Student: The target is a bacterial pyridoxamine 5'-phosphate oxidase N-terminal domain-containing protein.

Target sequence: MTAKLKKEIFAYFKQTQPVYLATNDGNEPRVRPVTLIWFEEKFWIATGSSDAKVKQLFSNDNIEFCLPIKDDKNMGYIRGAGIAEIMEDLVTRTKIADNIEFIKHFWQDPSDPDFVLLHIDLQEIEYLPIGQMLATRMKI

Starting binder: DEDDEDDEEFEKLVEKAIKEAYKKYGKEIKKAKKDKNYEKLISKIAKYVFDKLPTDDPKDRRIIRKYLKQLFAAKGLYYYF

This is the structural model for those sequences.
């Protein structure tokens, strides 16, 4: 992926934004909206330990998220595929919770065992630019 | 089991607190829907409910998060965890 194309794609990522996250439940796909966090050039997701997606990720850590993008007339998307890693490191969990406002309103203490922080090791992007007919798929 | 009855009573308190927050932040809800930006609204509602129902019990805190998640989904406030 060229440096110019990477800058174009990554300009769509906000510190927090809704995306659709796909996970695996055995042979069955599951999908739901999540908040994707872009912080310190890494992707994160905060979730609860009792959420079904957490059990699914223990069994199969492959994921894909879809970020729809649009202007007034046209649509496109960014699909990110990779691996979800559960972050047990308290330093990392504290740093994310301190910098991402909504997290502390749900989990007041970053050591709360109900707080699950995922790091997304992004491996592949499929990009359909707004208004274009063809998507480009690229490894990272 | 006996924990289920205590949970049911706490769940009613959570539902009540959520309804109060929804009435309190009616203007913010309308603005969030117009702007399609729910982060601040979600944070305000969550803060209100946790402040109204202070608890250090992890089970109680998980119940609050469950109901907040369900409310946000049901109201189309697509900010999920």
């Amino acid at each position: 992926m060229t440096a110019k194309l990477k800058k174009e794609i990554f300009a769509y990522f906000k510190q927090t934004q809704p995306v659709y996250l796909a996970t695996n439940d055995g042979n069955e796909p599951r999908v739901r909206p999540v908040t994707l966090i872009w912080f310190e050039e890494k992707f994160w997701i905060a979730t609860g330990s009792s959420d079904a997606k957490v059990k699914q990720l223990f069994s199969n850590d492959n994921i894909e998220f879809c970020l729809p993008i649009k202007d007034d007339k046209n649509m496109g998307y960014i699909r990110g595929a990779g691996i979800a890693e559960i972050m047990e490191d308290l330093v990392t969990r504290t740093k994310i919770a301190d910098n991402i406002e909504f997290i502390k309103h749900f989990w007041q203490d970053p050591s709360d065992p109900d707080f699950v922080l995922l790091h997304i090791d992004l491996q592949e992007i499929e990009y359909l630019p707004i208004g274009q007919m063809l998507a480009t798929r690229m490894k990272i | 089991d006996e924990d289920d009855e205590d949970d049911e009573e706490f769940e009613k308190l959570v539902e009540k607190a959520i309804k109060e927050a929804y009435k309190k932040y009616g203007k913010e809800i309308k603005k969030a829907k117009k702007d399609k930006n729910y982060e601040k609204l979600i944070s305000k509602i969550a803060k209100y409910v946790f402040d109204k129902l202070p608890t250090d019990d992890p089970k109680d805190r998980r119940i609050i998060r469950k109901y907040l998640k369900q409310l946000f989904a049901a109201k189309g406030l697509y900010y999920y965890f």

All structures and changes in binding here are computed predictions, not laboratory observations.

What does I42V/Y80R do to the binder?

Tutor: Ile42 is in helix 2 and Tyr80 in the C-terminal loop. Neither has assignable contacts, because the starting design is not placed reliably on the target. The variant scores below it and also lacks a reliable placement, so the effects of a shorter side chain at 42 and a positive charge at 80 cannot be traced.

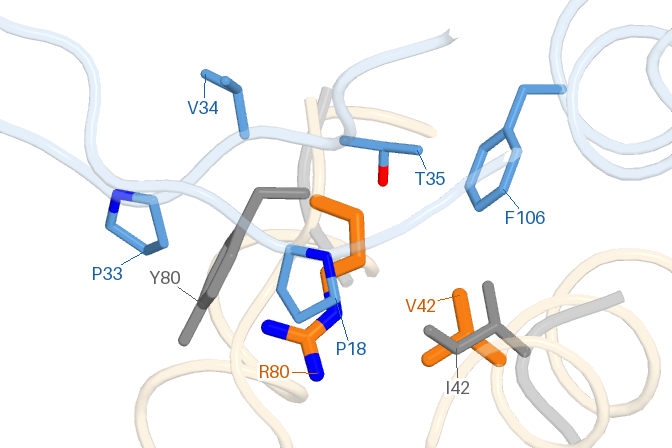
Y80R and I42V with target residues Pro18, Pro33, Val34, Thr35 and Phe106, with old side chains in gray, new ones in orange and target residues in blue. Each close-up shows one of several predicted models, with close polar atoms joined by dashes; a bond that most other predictions lack is treated as absent in the text.

Student: What about R61Y/Y80A?

Tutor: This exchanges a charge for an aromatic ring in helix 3 and cuts the loop's Tyr80 down to a methyl group. It is a poorer predicted binder than the parent sequence, which is still the starting design. Its position on the target is uncertain, and neither replacement can be singled out.

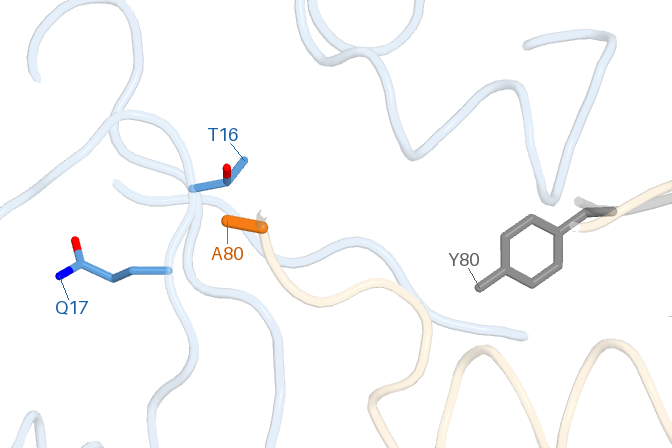
Y80A with target Thr16 and Gln17, the old binder overlaid on the new pose.

Student: And E39K?

Tutor: That reverses the charge of Glu39 in helix 2, whose partners are undefined in the parent sequence. The variant scores below the parent. With no dependable pose for either, contacts cannot explain why.

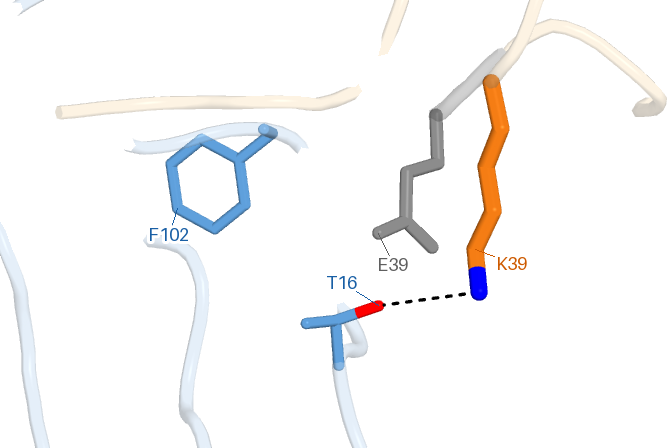
E39K with target Thr16 and Phe102.

Student: How does K36H/F50Y fare?

Tutor: Both sit in helix 2: Lys36 becomes a shorter, mostly neutral histidine, and Phe50 gains a hydroxyl. The pair makes a poorer predicted binder. The docking remains unresolved, and either replacement could be responsible.

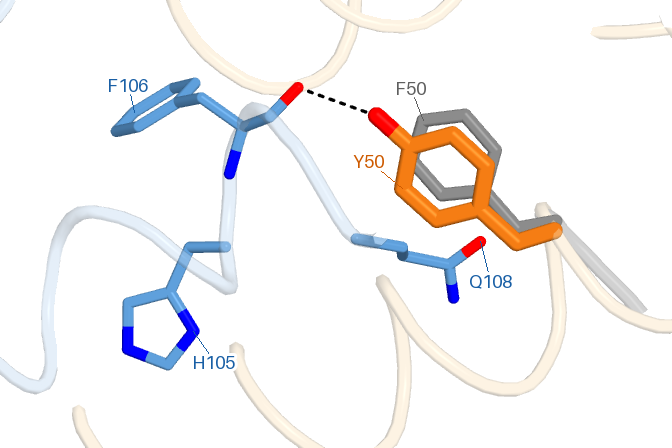
F50Y with target His105, Phe106 and Gln108, the old binder overlaid on the new pose.

Student: What happens with Y80N?

Tutor: The loop trades a large ring for a small polar amide, and the variant scores below the parent sequence. Position 80 may prefer a bulky aromatic side chain, though there is no trustworthy interface to check that against.

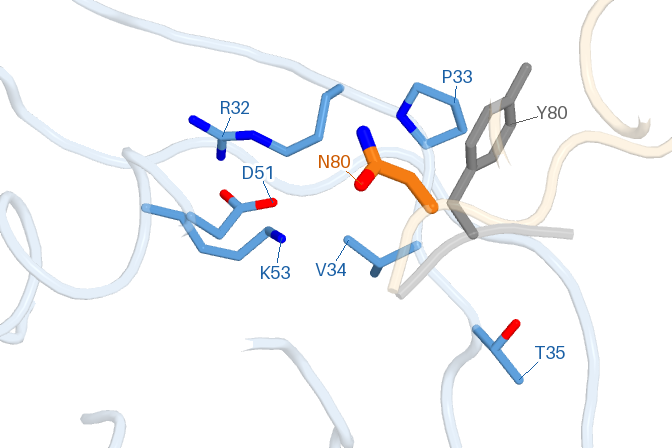
Y80N with target Arg32, Pro33, Val34, Thr35, Asp51 and Lys53.

Student: And with R65L?

Tutor: Arg65 in helix 3 gives way to a shorter, nonpolar side chain. The result is a poorer predicted binder, again without a settled pose. Leucine cannot make arginine's salt bridges or side-chain hydrogen bonds, which is one possible reason.

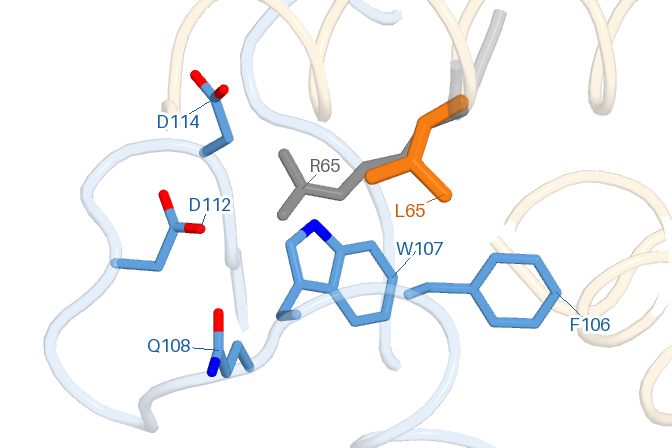
R65L with target Phe106, Trp107, Gln108, Asp112 and Asp114.

Student: What does the combination E39I/R65L give?

Tutor: It replaces a charged residue with a hydrophobic one in both helix 2 and helix 3. This scores below the parent sequence, and its contacts are uncertain. Both variants carrying Leu65 fall short, which suggests that the arginine is useful.

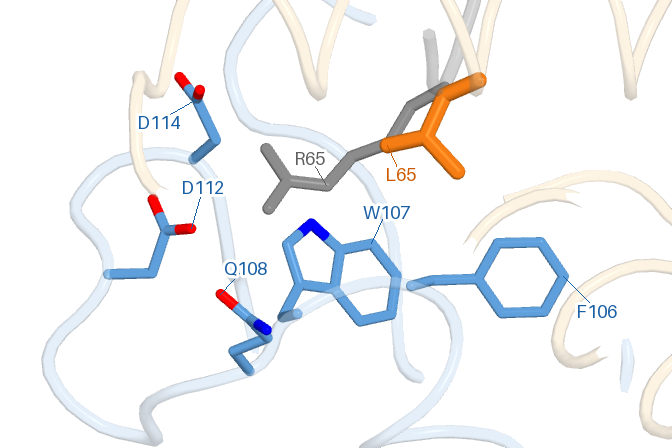
The R65L site of E39I/R65L, with target Phe106, Trp107, Gln108, Asp112 and Asp114.

Student: How about Y79N/Y80F?

Tutor: In the loop, Tyr79 loses its ring while Tyr80 loses only its hydroxyl. The variant is a poorer predicted binder. Losing the ring is the larger chemical change, but the placement is too doubtful to reveal the cause.

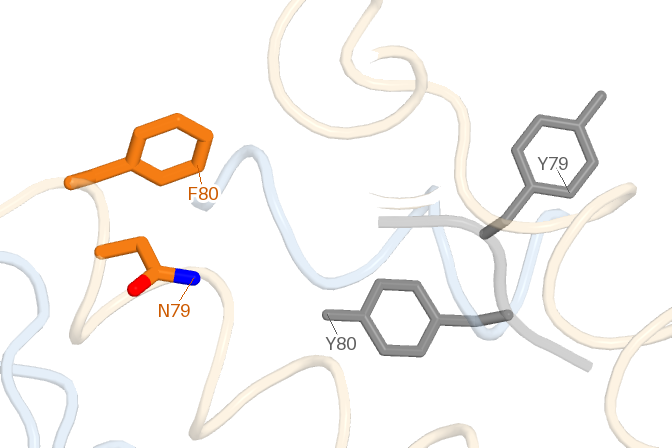
Y80F and Y79N, the old binder overlaid on the new pose, with no target residue near enough to draw.

Student: And S43Q/Y80W?

Tutor: Ser43 in helix 2 becomes a longer polar residue, and Tyr80 a larger aromatic one. This scores about level with the parent sequence and is not carried forward. No clear pose emerges. Position 80 may tolerate tryptophan, or the two effects may offset each other.

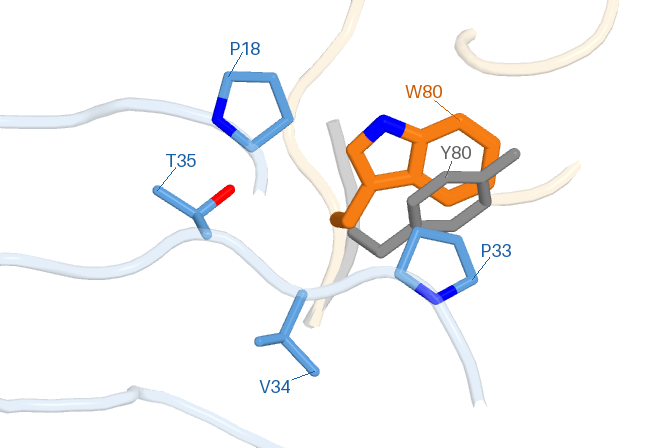
Y80W with target Pro18, Pro33, Val34 and Thr35.

Student: What comes of R61K?

Tutor: Arg61 in helix 3 has no defined partners, and lysine retains its positive charge. The variant is a better predicted binder and becomes the parent sequence. The binder now has a credible pose, in which Lys61 just grazes target Gln108 and Asp112. A compact amine may fit there more easily than arginine's broad guanidinium group, although such light contact explains little.

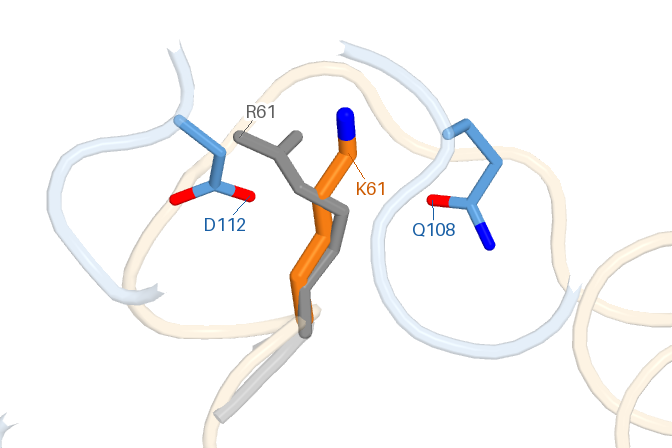
R61K with target Gln108 and Asp112.

Student: What about R62H, next door?

Tutor: In the parent sequence, Arg62 of helix 3 rests against target Asp114. With histidine, the design scores below the parent and no longer docks reliably. Being shorter and mostly uncharged, histidine is probably a less suitable partner for that carboxylate.

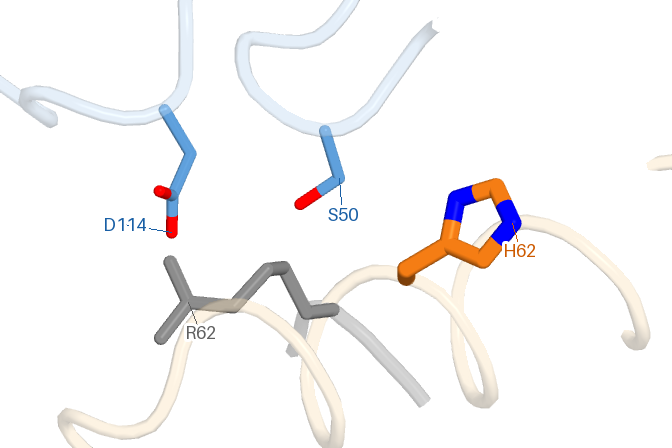
R62H with target Ser50 and Asp114.

Student: How does Y79F turn out?

Tutor: The loop's Tyr79 lies against target Thr35 and Phe102. Removing its hydroxyl gives a better predicted binder, so Phe79 joins Lys61 in the parent sequence. Phe79 keeps both contacts and adds target Phe106, while binder Glu39 comes to rest on target Phe102. A wholly nonpolar ring plausibly sits more comfortably among these phenylalanines, since burying a hydroxyl is costly unless it finds a hydrogen bond.

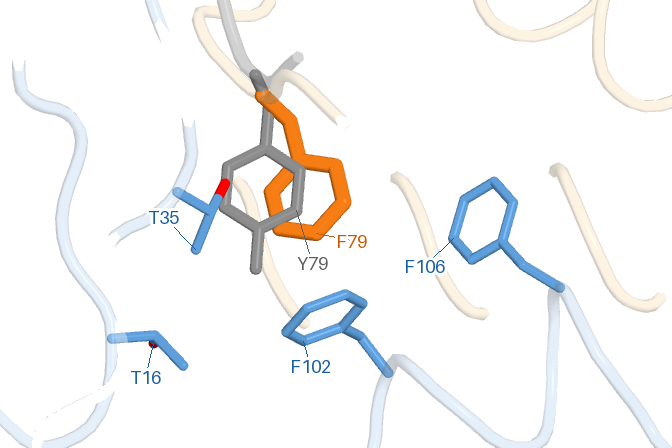
Y79F with target Thr16, Thr35, Phe102 and Phe106.

Student: And A46M/K47E?

Tutor: In helix 2, Ala46 nestles against target His105 and Phe106, while Lys47 only brushes His105. The variant scores far below the parent sequence, and its placement becomes uncertain. Methionine may be too large for a spot where alanine lets the helix approach closely, but the charge reversal at 47 is also in play.

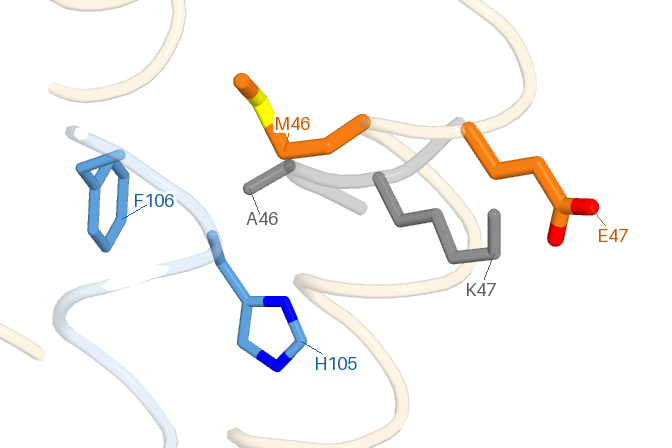
A46M and K47E with target His105 and Phe106.

Student: What does K47E do alone?

Tutor: It changes only the lysine that skims target His105. Predicted binding is essentially unchanged, and the parent sequence keeps Lys47. Glu47 makes the same glancing contact, which points to Met46 as the likely cause of the previous large drop. Binder Phe79 also loses its contact with target Phe106 at no evident cost, so that contact alone may not explain the gain from Y79F.

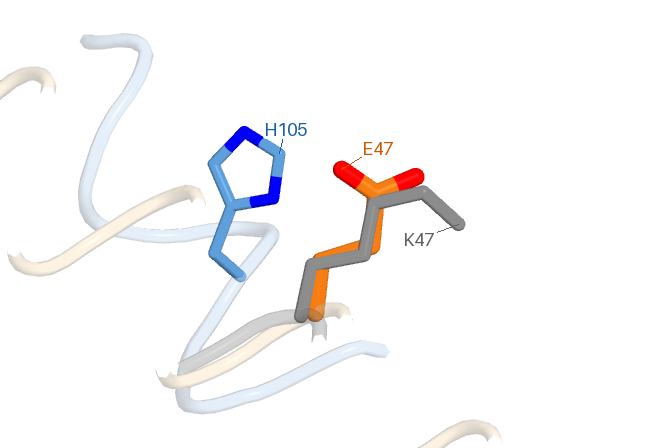
K47E with target His105.

Student: What happens with D35E/S43I?

Tutor: Both are in helix 2, where Asp35 has no consistent target partner and Ser43 touches target His105. This is a far better predicted binder, and both replacements enter the parent sequence. Ile43 spreads across target Glu101, Phe102 and His105, whereas Glu35 makes no lasting contact. The branched hydrocarbon probably covers this partly aromatic surface better than serine can. That makes Ile43 the likelier contributor, though no variant separates the two.

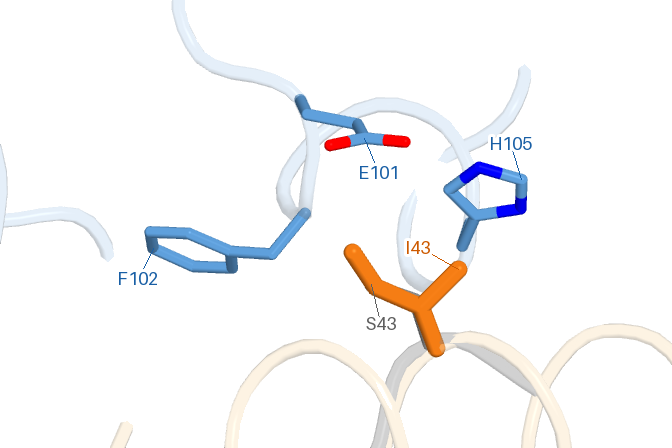
S43I with target Glu101, Phe102 and His105.

Student: And I42A/A74E?

Tutor: Ile42 in helix 2 leans on target Phe106, and Ala74 in helix 3 has no regular contact with the target. The variant scores above the parent sequence, and both replacements are kept. Ala42 scarcely reaches Phe106, and Glu74 finds no steady partner. Elsewhere, binder Pro58 now meets target Pro113, and binder Lys69 is no longer near the like charge of target Lys53, though a hydrogen bond between the backbones of binder Tyr80 and target Thr35 is lost. The binder may be settling into a more favorable position, but neither replacement can be credited alone.

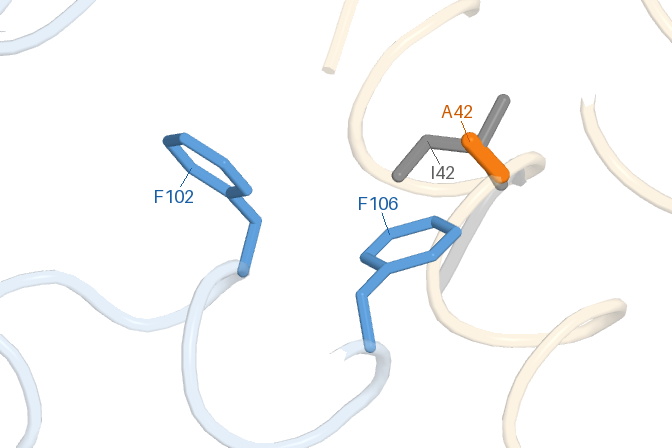
I42A with target Phe102 and Phe106.

Student: Which design is best overall?

Tutor: The one carrying D35E/I42A/S43I/R61K/A74E/Y79F. It is a far better predicted binder than the start, with a confidently modelled interface.

Final sequence: DEDDEDDEEFEKLVEKAIKEAYKKYGKEIKKAKKEKNYEKLAIKIAKYVFDKLPTDDPKDKRIIRKYLKQLFAEKGLYFYF

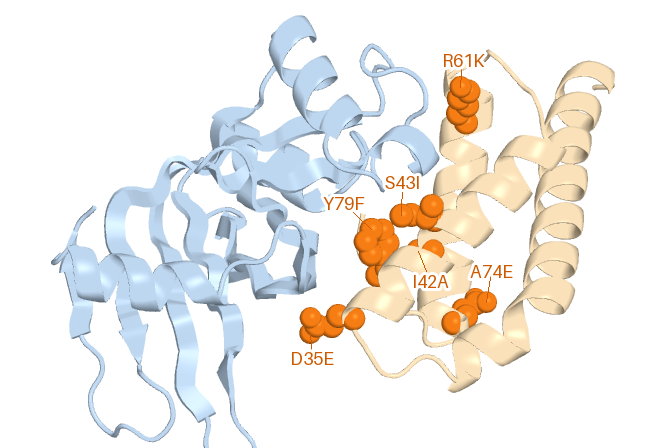
The whole final complex, with the target in pale blue, the binder in pale orange and side chains that differ from the start as orange spheres.

Student: So what does this target want from a binder?

Tutor: The predictions favor nonpolar cover for the target's aromatic patch of Phe102, His105, Phe106 and Trp107. From binder helix 2, Ile43 covers Phe102 and His105, and the small Ala46 fits against His105 and Phe106. Binder Phe50, Leu68, Phe72, Phe79 and Phe81 also gather around target Phe106, with Phe79 reaching Phe102 and Phe81 reaching Trp107. More bulk is not always needed, as the best design has alanine at 42.

They also favor positive side chains on helix 3, facing the target's acidic loops. Binder Arg62 forms a salt bridge with Asp114, Lys69 forms one with Asp51, and Arg65 bridges Asp112 and Asp114 while hydrogen bonding to the backbone of Phe106.

Around these contacts, binder Lys61 hydrogen bonds to target Gln108, and binder Glu39 to target Thr16. Binder Glu35 and Pro58 rest on target Pro18 and Pro113, respectively. The loop's aromatic Tyr80 lies over target Pro18, Pro33 and Val34.

The predictions argue against a bulky residue at binder position 46, leucine at 65, histidine at 62, lysine at 39 and a small polar residue at 80. They favor keeping 46 small, 43 hydrophobic and the loop aromatic, with phenylalanine at 79, lysine at 61 and arginines at 62 and 65.